# Editing a nanobody against a bacterial winged helix-turn-helix regulator

The surface this nanobody covers combines a helix near the target's N-terminus, the loop and helix just after it, and a short strand near the C-terminus. The target is a bacterial winged helix-turn-helix transcriptional regulator. All structures and binding outcomes here are computed predictions, not laboratory measurements.

Target: MQSFCAQKLKTLADSTRLEVLELLMNGPKHVGEINAVLGLQQSLLSHHLKVLREEGFVTATRDGKAVLYQLDPAVERANAGKAIDLGCCLLSFESHR

Starting nanobody: QVQLVESGGGLVQPGGSLRLSCVDSRSIDDVVLLNWYRQAPGKERELVAALVLGVLLAYADSVKGRFTISRDNAKNTVYLQMRDLKPEDTAVYYCNLLKRGSTEFGPWGQGTQVTVSS

Here is the predicted structure of the unmutated complex.
Amino acid sequence: MQSFCAQKLKTLADSTRLEVLELLMNGPKHVGEINAVLGLQQSLLSHHLKVLREEGFVTATRDGKAVLYQLDPAVERANAGKAIDLGCCLLSFESHR
Amino acid sequence: QVQLVESGGGLVQPGGSLRLSCVDSRSIDDVVLLNWYRQAPGKERELVAALVLGVLLAYADSVKGRFTISRDNAKNTVYLQMRDLKPEDTAVYYCNLLKRGSTEFGPWGQGTQVTVSS
Repeated sequence: MQSFCAQKLKTLADSTRLEVLELLMNGPKHVGEINAVLGLQQSLLSHHLKVLREEGFVTATRDGKAVLYQLDPAVERANAGKAIDLGCCLLSFESHR
Repeated sequence: QVQLVESGGGLVQPGGSLRLSCVDSRSIDDVVLLNWYRQAPGKERELVAALVLGVLLAYADSVKGRFTISRDNAKNTVYLQMRDLKPEDTAVYYCNLLKRGSTEFGPWGQGTQVTVSS
């Protein structure tokens, strides 16, 4: 419990990874759509997506020639989709209310 | 290295309130994650609350609605306001942090004891 919770929070304690998650909370997006917003070097974006995928926050599926990313179905949403349940805690994505 | 000192614990009756403090003797500009954990006798340490990137809030289900994490940047202090305390909240409370770029949390402090009993 403690190490998984700490690992999940460490993963989300990065501004780029939080931006990716916020984008995907609005629905699935292709990598190009994500990067049109973020403007990162491709290798850096790929790194962040890999970390999020390995920690169970997102999934990748093939959609023709492109890769589609979405929130992992195991990620439970709350507060009208404004929060996620990490198991050990509820993380709110409200803009610091 | 960050030095964190927890304080504000004590003995309180069920339904009471306490405010815990975690004071950082250094700037928290590069701190990306601030946590409160607790550990009851014979139990494992568990997350209570977290402040992510200074803006996002996370709470354990068992304390949601009763506990509030906050900070005072001018004093380099993080607070845990506890209301409607229950015997199950009896534990040593620890704060902990993660700096930007680090893969390791800092060392645990001595903590502050909270005891809820009649």

Numbering runs sequentially along each chain, without an antibody numbering scheme. Every edit is in the binder, and each mutant is compared with the best design so far, called the reference.

## Asn35Phe and Ala50Trp

Modeling suggests that changing asparagine 35 to phenylalanine and alanine 50 to tryptophan costs much of the affinity. The original residues, in CDR1 and CDR2, only graze target Leu9. The mutant has no reliable pose, perhaps because two rings cannot fit there.

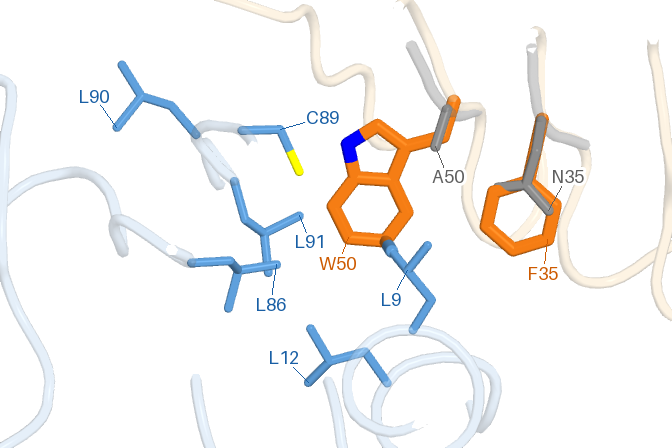
Asn35Phe and Ala50Trp near target Leu9 and Cys89, with old side chains gray, new ones orange and target residues blue. Here and below, any dashes link polar atoms that lie close in one sampled model; the text counts only contacts that most of the models share.

## Leu56Phe and Leu57Thr

With leucine 56 to phenylalanine and leucine 57 to threonine, both in CDR2, the mutant is predicted to bind more strongly. Phe56 packs against target Leu18 and Phe93 as leucine did, possibly covering them better. Thr57 keeps the backbone hydrogen bond to target Ser92, and threonine generally suits strands. Binder Glu46 also gains contact with target Gln2. This mutant becomes the reference.

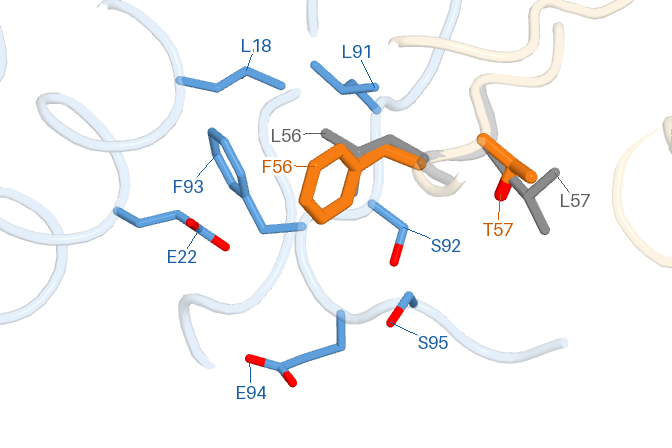
Leu56Phe and Leu57Thr beside target Leu18, Ser92 and Phe93.

## Leu53Ile and Tyr59Asn

Changing leucine 53 to isoleucine and tyrosine 59 to asparagine sharply reduces predicted binding. In the reference's CDR2, Leu53 lies against target Ala13, Asp14, Ser15 and Leu18, while Tyr59 makes a backbone hydrogen bond with target Leu90. No dependable pose remains, and either edit could be responsible.

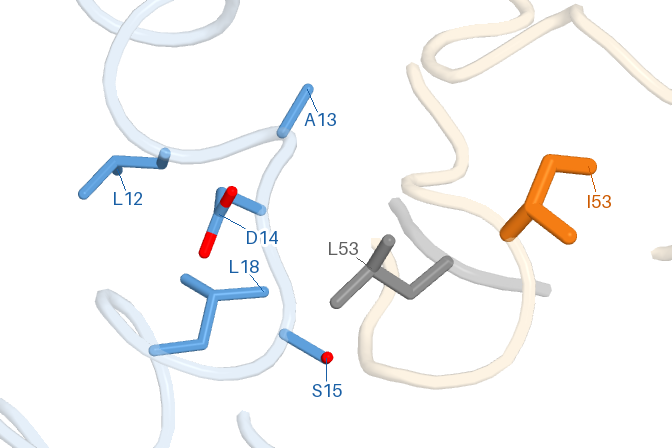
Leu53Ile beside target Ala13, Asp14, Ser15 and Leu18.

## Leu33Met and Leu53Met

Leucine 33 to methionine with leucine 53 to methionine is a loss for predicted binding. Met33, in CDR1, still touches target Leu9 and adds Ala13, while Met53 keeps leucine's partners. However, binder Leu47 and Ala58 leave target Cys89, and binder Asp61 approaches the like-charged target Asp85. The flexible methionines may seat the binder less well.

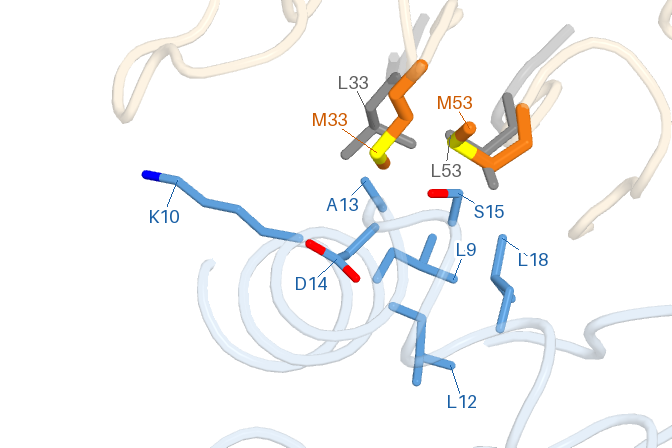
Leu33Met and Leu53Met near target Leu9, Ala13 and Leu18.

## Ala50Pro and Thr103Ile

Together, alanine 50 to proline and threonine 103 to isoleucine are predicted to be highly detrimental. Ala50 sits at the edge of target Leu9, and the backbone of CDR3's Thr103 hydrogen-bonds to target Lys10. The model cannot place this mutant confidently. Proline, lacking an amide hydrogen, may disrupt the binder's own strand.

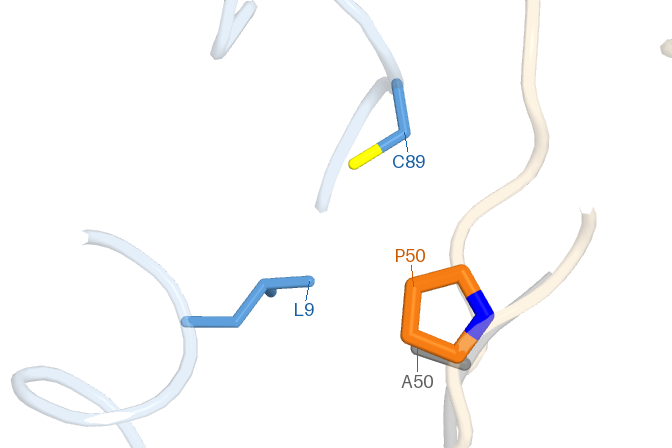
Ala50Pro near target Leu9 and Cys89.

## Val52Lys and Phe105Tyr

Modeling suggests a large drop in affinity upon valine 52 to lysine and phenylalanine 105 to tyrosine. Val52 packs on target Ala13 and Leu91, whereas Lys52 hydrogen-bonds to the Ala13 backbone and reaches Leu18. Tyr105 contacts target Lys10, which Phe105 does not steadily do in the reference. Binder Leu53, though, loses target Ala13 and Asp14. Displaced packing and a charge among nonpolar residues may outweigh the new contacts.

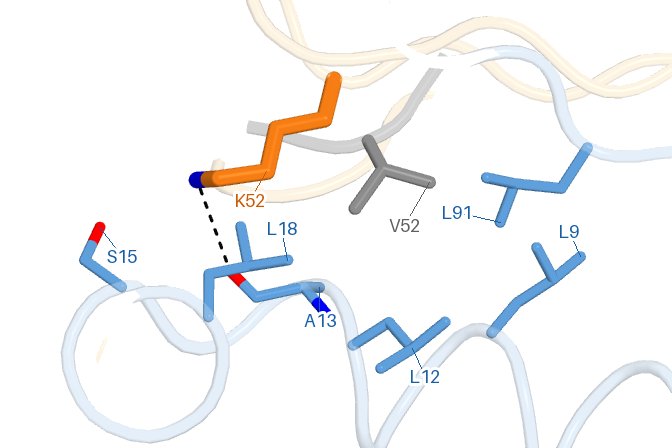
Val52Lys near target Ala13, Leu18 and Leu91.

## Ala50Ile and Val52Met

The mutant with alanine 50 to isoleucine and valine 52 to methionine is expected to bind far less strongly. Its pose is uncertain. Both edits enlarge CDR2 side chains facing target Leu9, Ala13 and Leu91, so crowding is plausible despite the matching nonpolar chemistry.

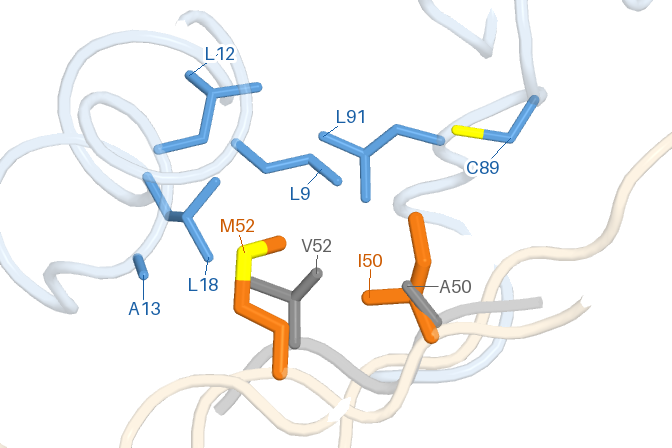
Ala50Ile and Val52Met near target Leu9, Ala13 and Leu91.

## Leu33Asp and Thr103Glu

Changing leucine 33 to aspartate and threonine 103 to glutamate greatly reduces predicted binding. Acids might seem suited to target Lys10, which the Thr103 backbone bonds to, but no convincing complex forms. Swapping the nonpolar contact with target Leu9 for a charge is probably costly.

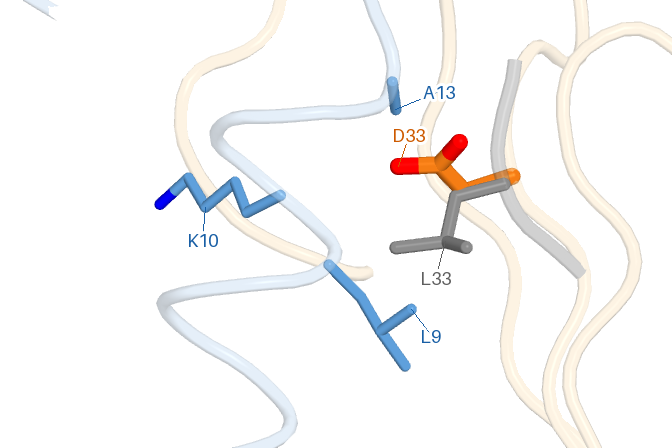
Leu33Asp laid onto the reference pose, near target Leu9, Lys10 and Ala13.

## Leu33Ile and Ala50Phe

Leucine 33 to isoleucine with alanine 50 to phenylalanine is a major predicted loss. Both original residues face target Leu9, and the mutant has no settled pose. Every replacement of Ala50 so far is bulkier and fares badly, suggesting little spare room, though each comes with a second edit.

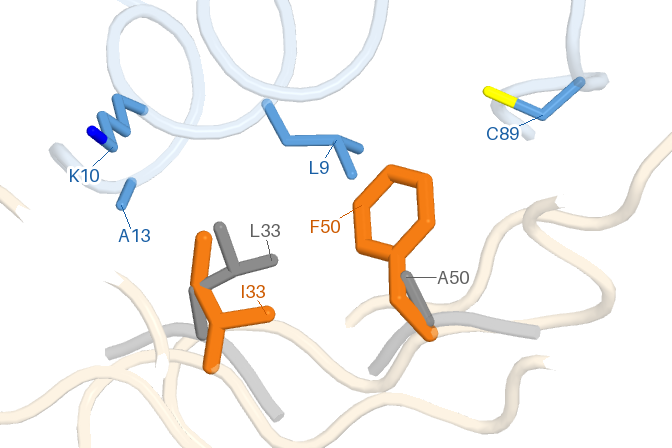
Leu33Ile and Ala50Phe near target Leu9 and Cys89.

## Tyr59Val and Leu98Ala

Tyrosine 59 to valine plus leucine 98 to alanine is predicted to be detrimental. Val59 preserves the backbone bond to target Leu90, but Ala98 in CDR3 loses leucine's packing against target Lys10. That loss may matter, as may binder Asp61 moving close to target Asp85.

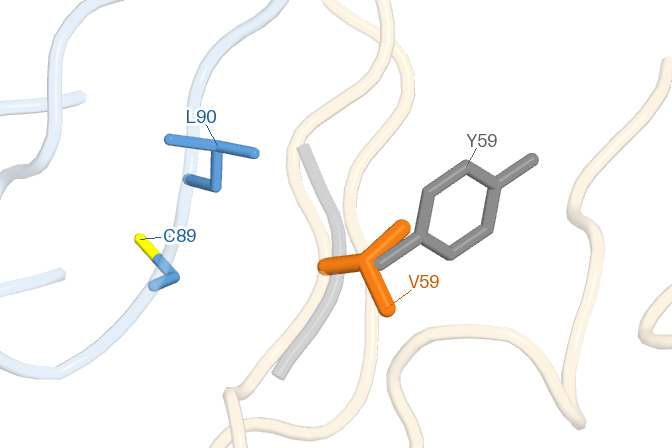
Tyr59Val beside target Cys89 and Leu90.

## Leu33Met and Leu53Tyr

Modeling suggests that affinity falls steeply with leucine 33 to methionine and leucine 53 to tyrosine. The pose that held them against target Leu9 and the Ala13 loop becomes unreliable. Met33 keeps a pose when paired with Met53, so tyrosine's bulky ring is the likelier cause.

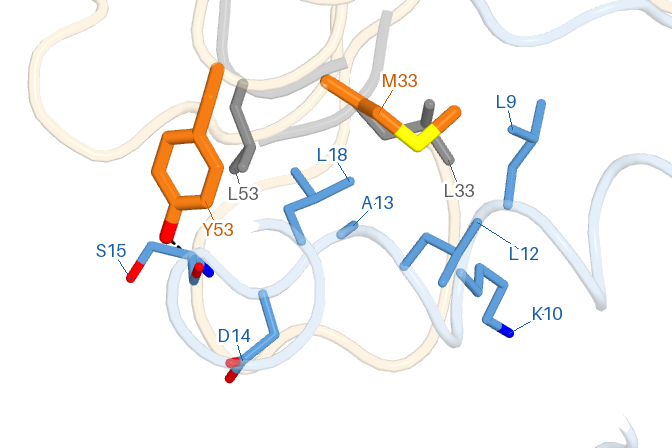
Leu33Met and Leu53Tyr near target Leu9, Ala13 and Leu18.

## Leu53Ser and Phe56Leu

With leucine 53 to serine and phenylalanine 56 to leucine, the mutant is expected to bind less strongly. The restored Leu56 keeps target Leu18 and Phe93 and adds Leu91. Ser53 only brushes the residues around target Ala13, and is probably too small to replace leucine's packing.

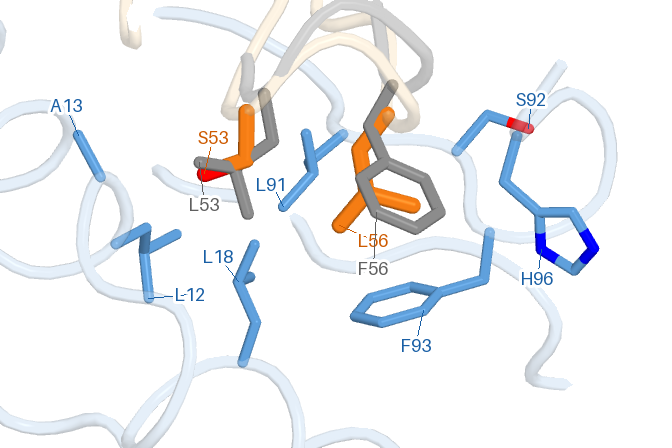
Leu53Ser and Phe56Leu near target Ala13, Leu18, Leu91 and Phe93.

## Leu33Pro and Ala58Gln

Changing leucine 33 to proline and alanine 58 to glutamine strongly reduces predicted binding, leaving no trustworthy pose. Proline may distort CDR1 where it meets target Leu9. Glutamine puts a long polar side chain where CDR2's alanine nestles against target Cys89 and Leu91.

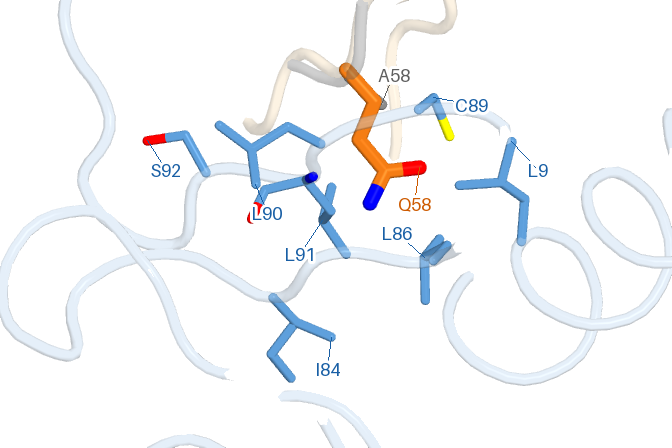
Ala58Gln laid onto the reference pose, near target Cys89 and Leu91.

## Leu33Lys and Asn35Ser

Leucine 33 to lysine with asparagine 35 to serine is a large loss for predicted binding. The mutant docks without confidence. Asn35 hardly reaches target Leu9, while Leu33 packs against it, so a positive charge there, close to target Lys10, is the more obvious suspect.

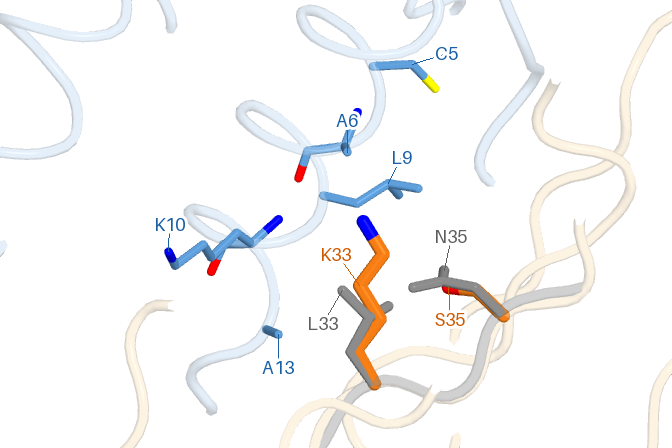
Leu33Lys and Asn35Ser laid onto the reference pose, near target Leu9 and Lys10.

## Leu53Val and Phe56Ser

Leucine 53 to valine plus phenylalanine 56 to serine is predicted to be very harmful. No clear pose emerges. Both original side chains cover target Leu18, and shrinking them together may leave it without a nonpolar partner.

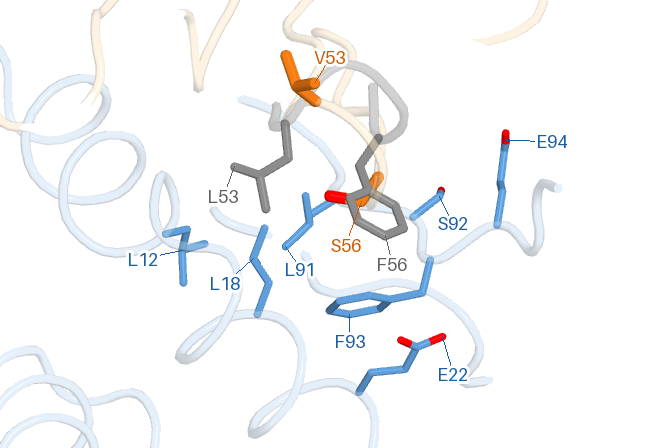
Leu53Val and Phe56Ser near target Leu18 and Phe93.

## Phe56Val and Ala58Met

Modeling suggests a large affinity loss upon phenylalanine 56 to valine and alanine 58 to methionine. Val56 retains target Leu18 and Phe93. Met58 keeps target Cys89 and Leu91 and adds Leu9, while binder Leu47 loses Cys89. These modest shifts do not explain so large a drop, though methionine may crowd the site.

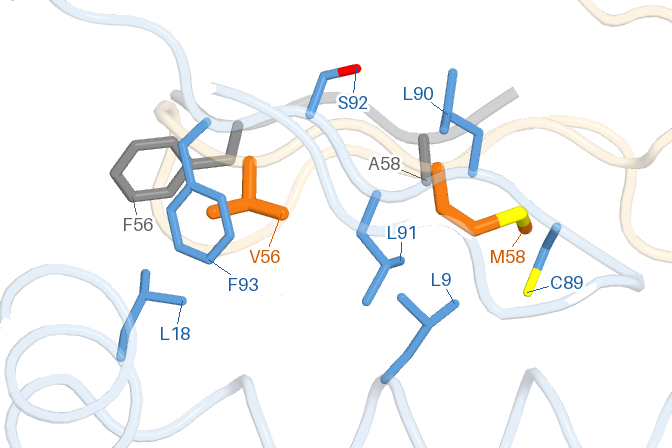
Phe56Val and Ala58Met near target Leu9, Leu18, Cys89, Leu91 and Phe93.

## Thr57Ala and Tyr59Lys

The mutant with threonine 57 to alanine and tyrosine 59 to lysine is predicted to bind about as strongly as the reference. The backbone bonds to target Ser92 and Leu90 both survive, although binder Lys64 loses its contact with Leu90. Main-chain pairing probably explains the tolerance. The reference stays unchanged.

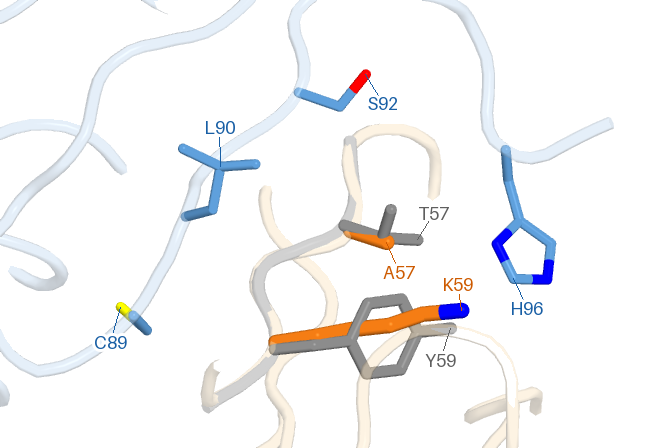
Thr57Ala and Tyr59Lys beside target Leu90 and Ser92.

## Val55Arg and Phe56Asn

Changing valine 55 to arginine and phenylalanine 56 to asparagine boosts predicted binding. CDR2's Val55 grazes target Ser95, and Arg55 just as lightly touches target Leu18 and His96. Asn56 gives up packing on target Leu18 and Phe93 for a hydrogen bond to the Ser92 backbone. That bond may reinforce the strand pairing, but neither edit is tested alone. Both are carried forward.

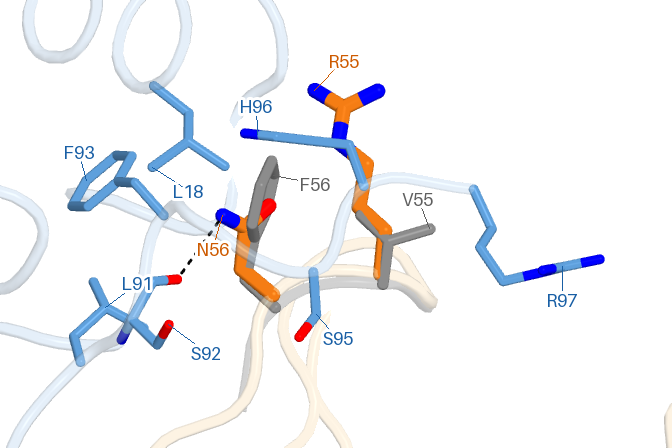
Val55Arg and Phe56Asn near target Leu18, Ser92, Phe93 and His96.

## The final design and the target's preferences

The best design carries valine 55 to arginine, leucine 56 to asparagine and leucine 57 to threonine. It is predicted to bind far better than the starting nanobody, with moderate confidence in the interface.

Final nanobody: QVQLVESGGGLVQPGGSLRLSCVDSRSIDDVVLLNWYRQAPGKERELVAALVLGRNTAYADSVKGRFTISRDNAKNTVYLQMRDLKPEDTAVYYCNLLKRGSTEFGPWGQGTQVTVSS

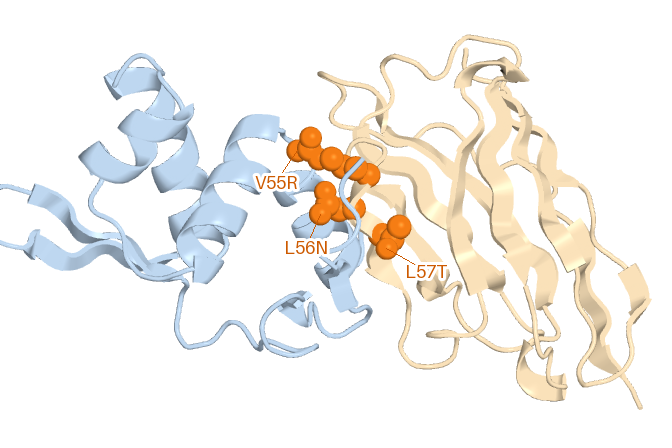
The final complex, with the target pale blue, the binder pale orange and side chains that differ from the start as orange spheres.

The predictions favor a binder that pairs with the target's strand and packs snugly against its helices, though paired edits make each single-position preference an inference. Binder positions 57 and 59 bond to target Ser92 and Leu90 through the backbone and tolerate some side-chain variation. Position 56 does best as asparagine, bonding to Ser92 with Arg55 alongside. Phenylalanine, packing on target Leu18 and Phe93, is an alternative.

For the packing, the predictions favor binder Leu33 against target Leu9 and Lys10, Val52 against Ala13, and Leu53 across Ala13, Asp14, Ser15 and Leu18. They also favor small alanines at binder positions 50 and 58, and keeping Leu98 and Thr103 beside target Lys10. They disfavor bulk at 50 or 58, charge at 33 or 52, proline at 33 or 50, and even conservative replacements of Leu33 or Leu53.